Side-chain variants of a nanobody designed against a Microbacterium DUF3263 protein

The nanobody covers one face of a helix and the loop that follows it on a DUF3263 domain-containing protein from Microbacterium. This surface has a nonpolar centre bordered by polar and acidic side chains.

Target sequence: MPTVPELFAFENQHPRHTSHKEMLIVDELGLAPARYYQLLNHAAGSLEGVQLDPILCRRVTHSRLVRDDRPAS

Starting nanobody: QVQLVESGGGLVQAGGSLRLSCAASGFTVSSYTMLWYRQAPGKQRELVAAITKSGSTVYADFVEGRFTISRGNAKNTVYLQMNSLSVEDTAVYYCATPTYAGGILLEDYWGQGTQVTVSS

Here is the predicted structure of the unmutated complex.
């Protein structure tokens, strides 16, 4: 299970959702892409996440609200 | 050159089973994460299953325990065993892998796909 810092480091290196990012999520983190985004969204709403990288949290939370849907494919 | 060739698709009745194969050449399947994707008409391509080089497996939620990914290292082939198929599983299934040289990702490789059609 990746930690909040690991999730955020990965998201900062791969900010756009692509097939390439999906394959790396599996390869580097061992997660399905949908599970990765569930964890990322939870971390971005957490106290730990906001203290670690408030700019990323705002970006992730804004994208979630705008989409109002499932994790990206 | 890296090539991925899918086979094993076809027409099957709902509740039936198929086994897809992805034969790889130009690299060793046990050294890379290997993935199955699918795409139905009018829908985005979606991850179905993956197996990492350590042997850990990942499945999409919609699989619901019906599919199993595995590797046949002696044949350099990745398999997708698909059981309890329903009409919603109708799609073209693609094998894929990211590959690396010297720690640098070179490109994502995709097969041409194999059609799975599930009739009611």
């Amino acid at each position: 299970m990746p930690t909040v810092p690991e999730l955020f480091a990965f998201e900062n290196q791969h900010p756009r959702h692509t097939s390439h990012k999906e394959m790396l999520i599996v390869d580097e983190l061992g997660l399905a892409p949908a599970r990765y985004y569930q964890l990322l969204n939870h971390a971005a709403g957490s106290l730990e996440g906001v203290q670690l990288d408030p700019i990323l949290c705002r970006r992730v939370t804004h994208s979630r609200l705008v989409r109002d849907d499932r994790p990206a494919s | 050159q890296v090539q991925l060739v899918e086979s094993g698709g076809g027409l099957v009745q709902a509740g039936g089973s198929l086994r897809l194969s992805c034969a790889a050449s130009g690299f060793t399947v046990s050294s890379y994460t290997m993935l199955w994707y699918r795409q139905a008409p009018g829908k985005q391509r979606e991850l179905v299953a993956a197996i990492t080089k350590s042997g850990s497996t990942v499945y999409a939620d919609f699989v619901e325990g019906r599919f199993t990914i595995s590797r046949g290292n002696a044949k350099n082939t990745v398999y997708l065993q698909m059981n309890s198929l329903s009409v919603e599983d109708t799609a073209v299934y693609y094998c894929a892998t990211p590959t690396y040289a010297g720690g640098i990702l070179l490109e994502d490789y995709w097969g041409q796909g194999t059609q799975v059609t599930v009739s009611s």

The target's helix presents S19, H20, E22, M23, L24, V26 and D27, and its loop presents G30, L31, A32 and P33. Below, mutated residues always belong to the binder, and the residues they touch belong to the target. Numbering is sequential along each chain and follows no antibody scheme. All structures and binding changes are computed predictions, not measurements.

Round 1 changes S to T at position 56 in CDR2, where serine has no stable target contact. The variant is predicted to bind better and becomes the current lead. T56 grazes G30, while the binder's T52 gains packing against V26 and its Y37 stops packing against E22. The added methyl group may help settle CDR2 against the target.

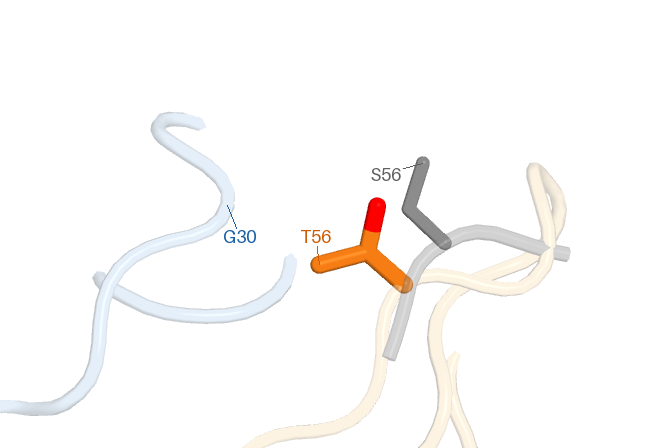
S to T at position 56 beside target G30, with the old side chain gray, the new one orange and the target blue. Dashes in these pictures mark polar contacts in a single prediction; the text follows the consensus of the predictions, so the two can differ.

Round 2 changes Y to L at position 59, whose ring only brushes A32. Binding is predicted to be far worse, and the variant cannot be placed reliably on the target. So faint a contact does not explain this, though the tyrosine may support the nanobody's own structure.

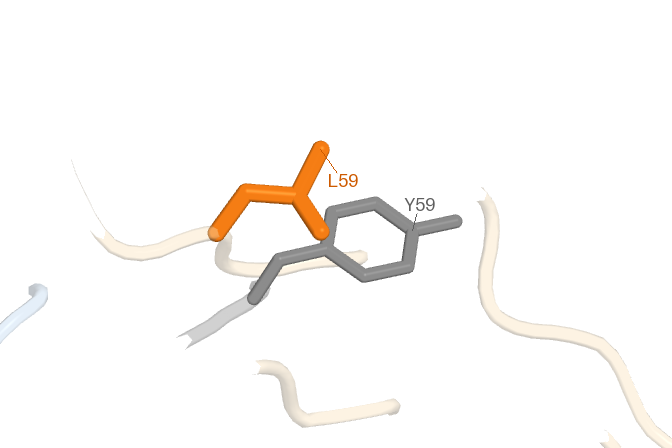
Y to L at position 59, with no target residue near enough to draw.

In round 3, the mutation is V to M at position 58, where valine rests against V26, L31 and A32. It is predicted to impair binding severely. No dependable complex emerges, suggesting that a long, flexible side chain fits poorly where helix and loop meet.

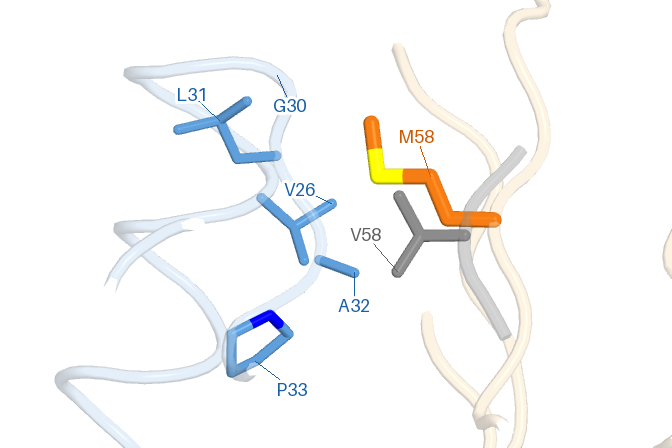
V to M at position 58, with target V26, L31 and A32.

Round 4 tests T to Y at position 52, which lies against V26. The variant is predicted to bind far worse, and its placement is uncertain. A large aromatic ring probably lacks room here.

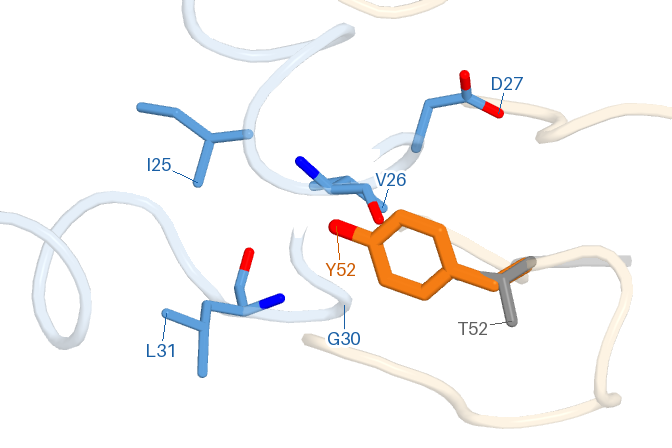
T to Y at position 52, overlaid on the earlier pose near target V26, D27 and G30.

Round 5 combines L to G at position 35, L to G at position 105 and D to V at position 108. L35 contacts M23 and V26, L105 contacts H20, and D108 hydrogen-bonds to H20 while touching H20 and M23. The set is predicted to impair binding greatly, leaving no well-defined complex. Lost nonpolar packing and a lost hydrogen bond could both contribute.

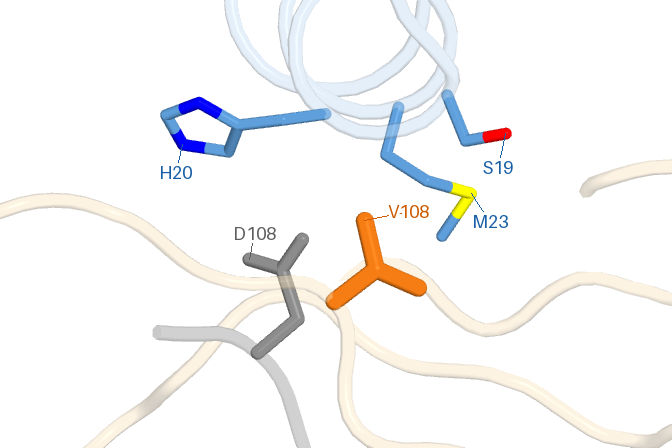
D to V at position 108, with target S19, H20 and M23.

Round 6 makes T to H at position 33, L to H at position 35 and T to F at position 97. T33 hydrogen-bonds to D27, L35 covers M23 and V26, and T97 skims M23. The variant is predicted to bind far worse and has no reliable placement. The added rings may together crowd the helix.

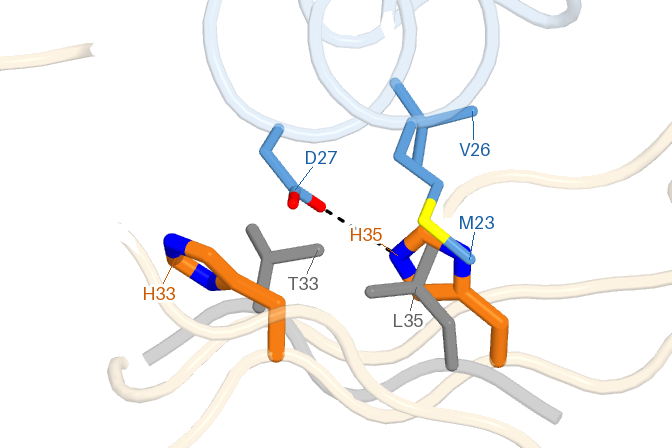
L to H at position 35 and T to H at position 33, with target M23, V26 and D27.

Round 7 alters CDR3 with A to G at position 101 and L to G at position 105. A101 has no lasting contact, whereas L105 leans on H20. The pair is predicted to improve binding, and both mutations join T56 in the current lead. Neither glycine holds a target contact, so the contacts do not explain the gain, although a more flexible loop might settle more easily.

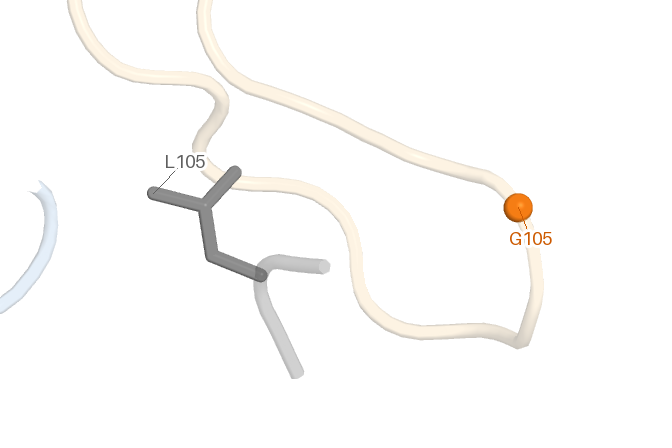
L to G at position 105, with the old binder overlaid on the new pose and no target residue near enough to draw.

Round 8 changes D to L at position 108, where aspartate hydrogen-bonds to H20 and lies against H20 and M23. This alone is predicted to impair binding severely, and no credible complex results. Leucine is bulkier and its side chain cannot hydrogen-bond, either of which could matter beside the histidine.

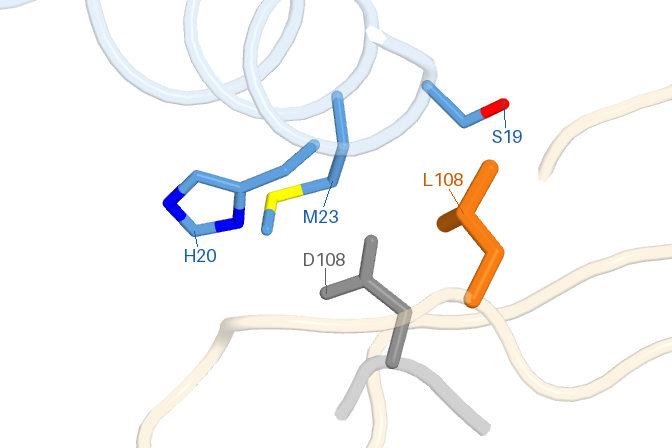
D to L at position 108, with target S19, H20 and M23.

Round 9 pairs T to M at position 97, which grazes M23, with D to T at position 108, the partner of H20. The variant is predicted to bind far worse, and its position on the target is unresolved. Threonine can hydrogen-bond, so its branched shape or the longer side chain at position 97 may be responsible.

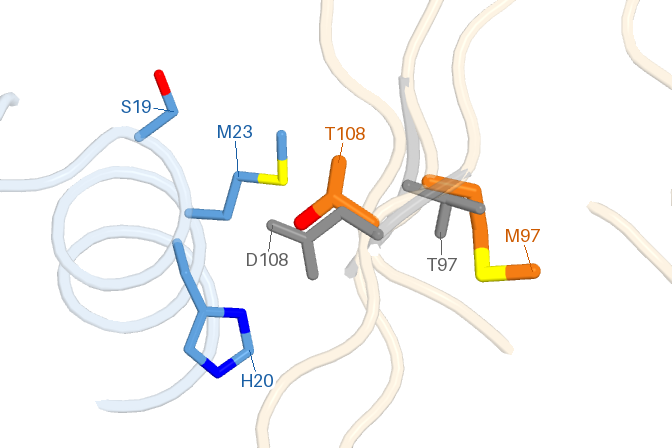
D to T at position 108 and T to M at position 97, overlaid on the earlier pose with target S19, H20 and M23.

Round 10 makes D to S at position 108, again replacing the residue that meets H20 and M23. Predicted binding is about the same, and the current lead keeps D108. Serine retains the hydrogen bond to H20 and the contact with M23 but no longer packs against H20, and the binder's Y37 gains a hydrogen bond to the backbone of S19. A small, unbranched polar group appears sufficient, even without a charge.

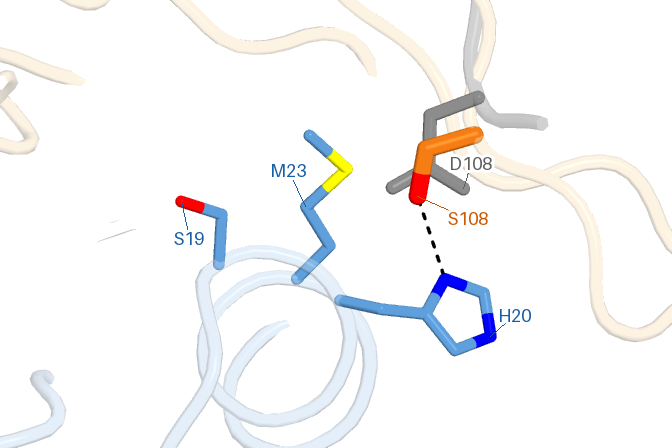
D to S at position 108, with target S19, H20 and M23.

Round 11 combines T to G at position 33, L to Y at position 35 and Y to F at position 100. T33 and Y100 both hydrogen-bond to D27, Y100 also rests on L24, and L35 covers M23 and V26. The combination is predicted to bind far worse. Y35 keeps those packing partners and adds a hydrogen bond to the M23 backbone, but G33 hardly reaches D27 and F100 has no stable contact. Removing both hydroxyl groups that engage D27 is a plausible cause.

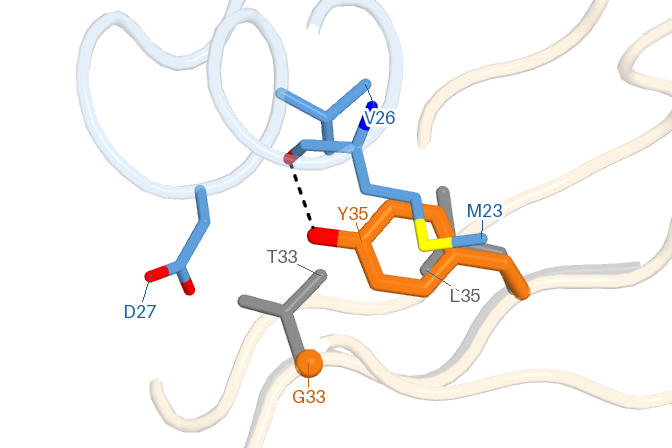
L to Y at position 35 and T to G at position 33, with target M23, V26 and D27.

Round 12 tests L to Y at position 35, V to L at position 58 and P to A at position 98. L35 touches M23 and V26, V58 touches V26, L31 and A32, and P98 touches M23 and L24. These mutations are predicted to impair binding greatly. The nanobody shifts, and although Y35 again bonds to the M23 backbone, L58 keeps only V26 and A98 scarcely meets M23. The binder's A50 and T52 also lose their packing against V26, as does D108 against M23. The reshaped surface probably no longer matches the helix.

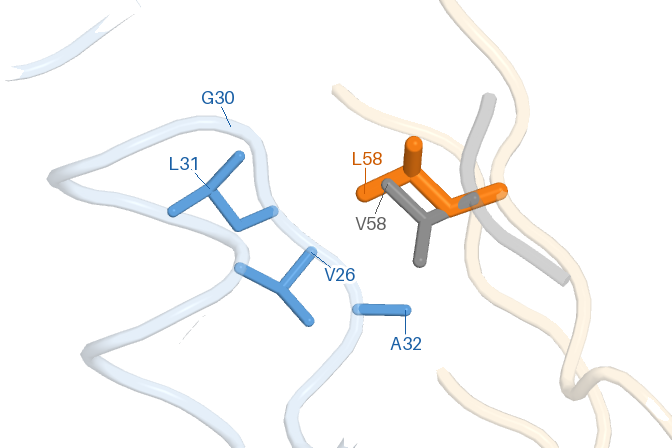
V to L at position 58, with target V26, G30, L31 and A32.

Round 13 changes V to S at position 58, amid V26, L31 and A32. The variant is predicted to bind far worse and finds no convincing placement. Serine is probably too small and polar, which, alongside the methionine result, suggests a need for a compact nonpolar side chain.

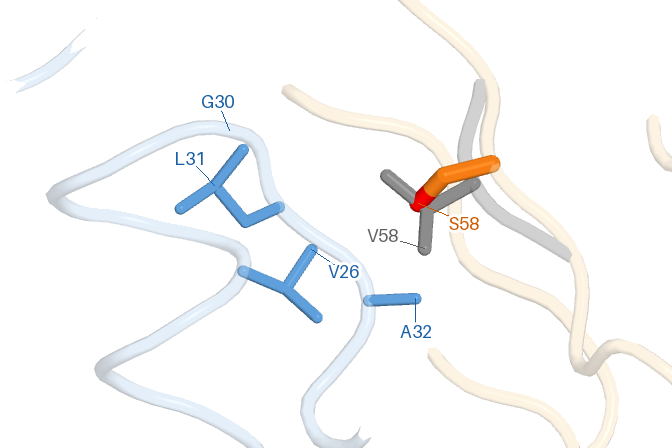
V to S at position 58, overlaid on the earlier pose with target V26, L31 and A32.

Round 14 couples V to N at position 58, on that same patch, with Y to F at position 59, which brushes A32. The pair is predicted to impair binding severely, and the bound arrangement is uncertain. A polar amide among nonpolar neighbours is a likely cause, though the lost tyrosine hydroxyl may contribute.

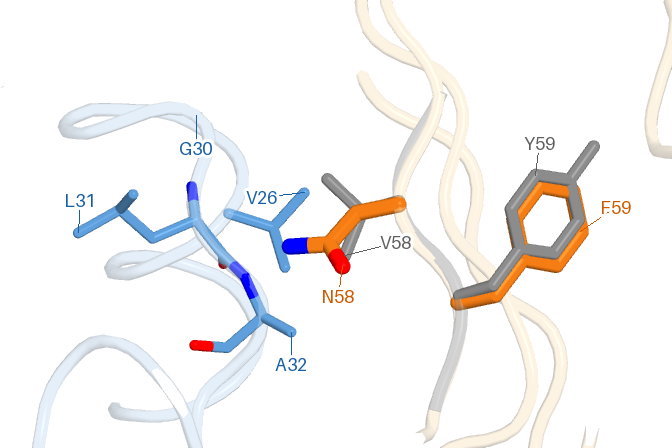
V to N at position 58 and Y to F at position 59, overlaid on the earlier pose with target V26, L31 and A32.

Round 15 makes P to A at position 98 and Y to L at position 100. P98 sits on M23 and L24, while Y100 contacts L24 and hydrogen-bonds to D27. The variant is predicted to bind far worse, with no dependable complex. CDR3 may lose both a shaping ring and a polar anchor.

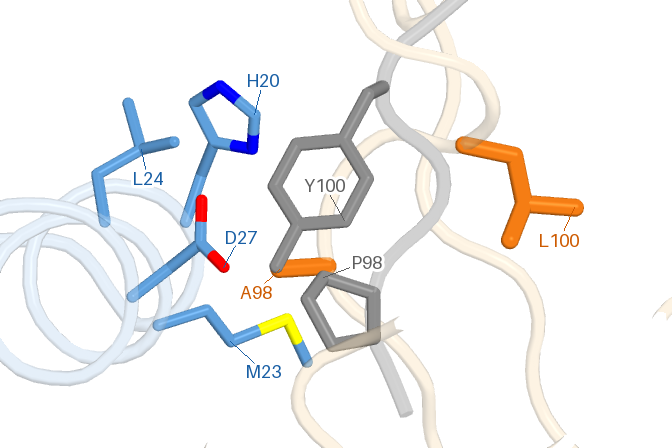
P to A at position 98 and Y to L at position 100, with target H20, M23, L24 and D27.

Round 16 combines L to F at position 35, T to R at position 99 and G to L at position 105. L35 covers M23 and V26, T99 grazes H20, and G105 has no lasting contact. The variant is predicted to bind better and becomes the current lead. F35 covers the same residues, R99 only grazes H20, and the restored L105 holds no stable contact. The binder's Y37 now packs against S19 and bonds to its backbone, while A50 and T52 lose their packing against V26, and Y100 against L24. The phenyl ring may cover the nonpolar centre more fully, but its effect is not isolated.

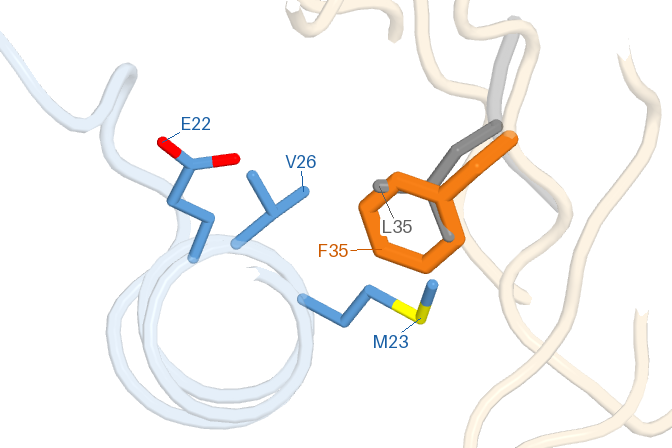
L to F at position 35, with target E22, M23 and V26.

Round 17 tests T to S at position 33, F to G at position 35 and P to K at position 98. T33 bonds to D27, while F35 and P98 together cover M23, L24 and V26. The set is predicted to impair binding greatly, and no reliable placement remains. Removing the phenyl ring and putting a charge beside this nonpolar patch could both be costly.

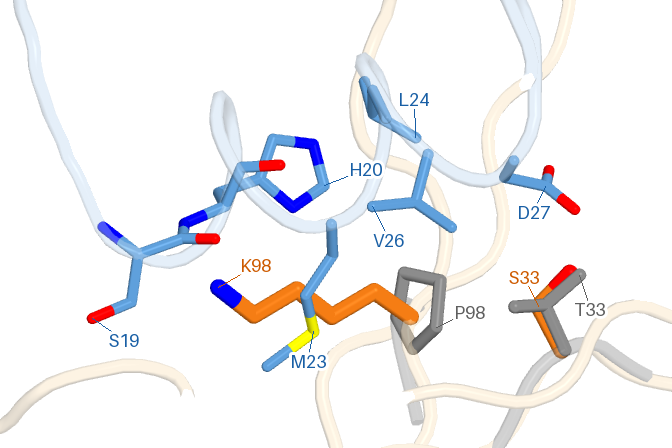
P to K at position 98 and T to S at position 33, overlaid on the earlier pose with target M23, L24 and D27.

Round 18 makes F to G at position 35, V to S at position 58 and E to D at position 107. F35 meets M23 and V26, V58 meets V26, L31 and A32, and E107 has no persistent contact. The variant is predicted to bind far worse, and the complex is poorly defined. Serine at position 58 is unfavourable alone in round 13, and glycine probably strips away further packing.

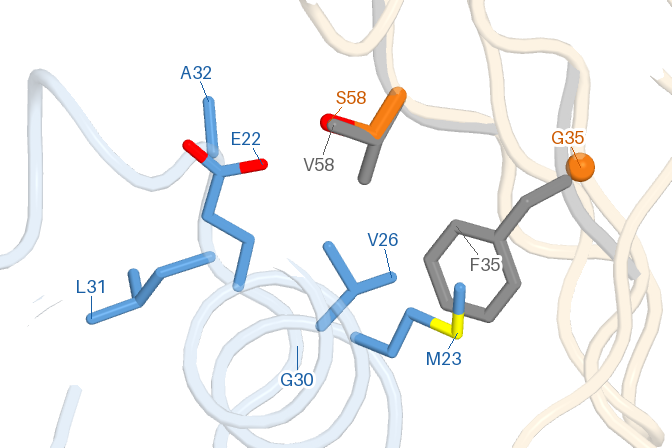
V to S at position 58 and F to G at position 35, overlaid on the earlier pose with target M23, V26, L31 and A32.

Round 19 pairs F to G at position 35, over M23 and V26, with D to N at position 108, against H20 and M23. The pair is predicted to impair binding severely. The nanobody shifts, its W110 loses M23, and G35 and N108 merely brush the target's L47, outside the original site. Every variant with G35 fares poorly, which suggests a need for bulk there, but none tests it alone.

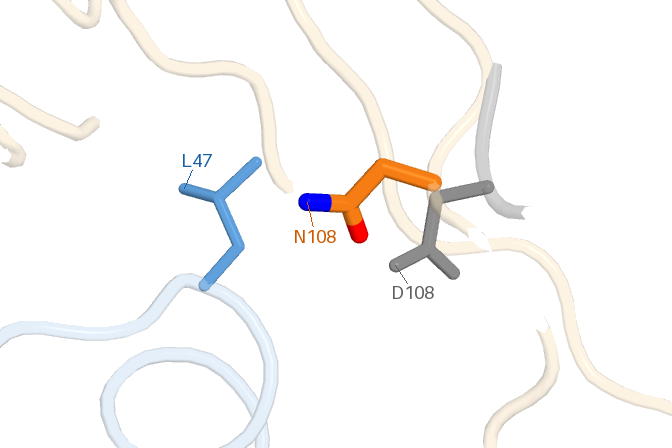
D to N at position 108, with the old binder overlaid on the new pose beside target L47.

The best design overall comes from round 16 and differs from the start by F35, T56, R99 and G101. It is predicted to bind far better than the starting nanobody, with moderate confidence in the modelled interface.

Final nanobody: QVQLVESGGGLVQAGGSLRLSCAASGFTVSSYTMFWYRQAPGKQRELVAAITKSGTTVYADFVEGRFTISRGNAKNTVYLQMNSLSVEDTAVYYCATPRYGGGILLEDYWGQGTQVTVSS

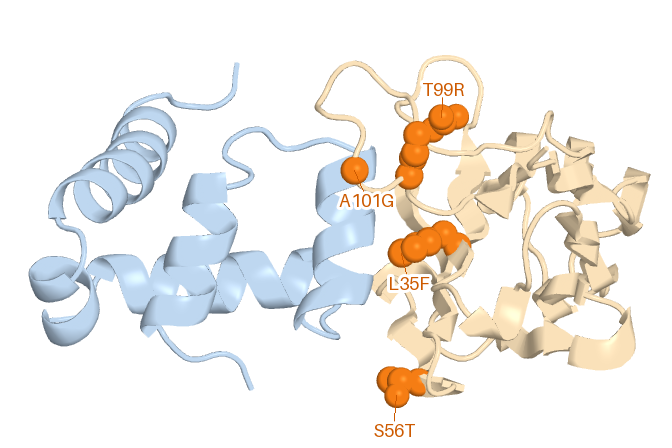
The final complex, with the target pale blue, the binder pale orange and the side chains that differ from the start as orange spheres.

The predictions favor a binder that covers the target's M23 and V26 with closely fitted nonpolar side chains: phenylalanine or leucine at position 35, compact valine at position 58 and proline at position 98. Around this centre, they favor hydroxyl groups on T33 and Y100 for the target's D27, and aspartate or serine at position 108 for its H20. The binder's framework completes the modelled interface, with Y37 bonding to S19 and E22, W110 against S19 and M23, and L47 against P33. The predictions argue against a longer or polar side chain at position 58, a large ring at position 52, and leucine at position 59 or 108. Less directly, since the evidence comes from combined mutations, they also disfavor glycine at position 35, replacing P98 and giving up the hydrogen bonds to the target's D27.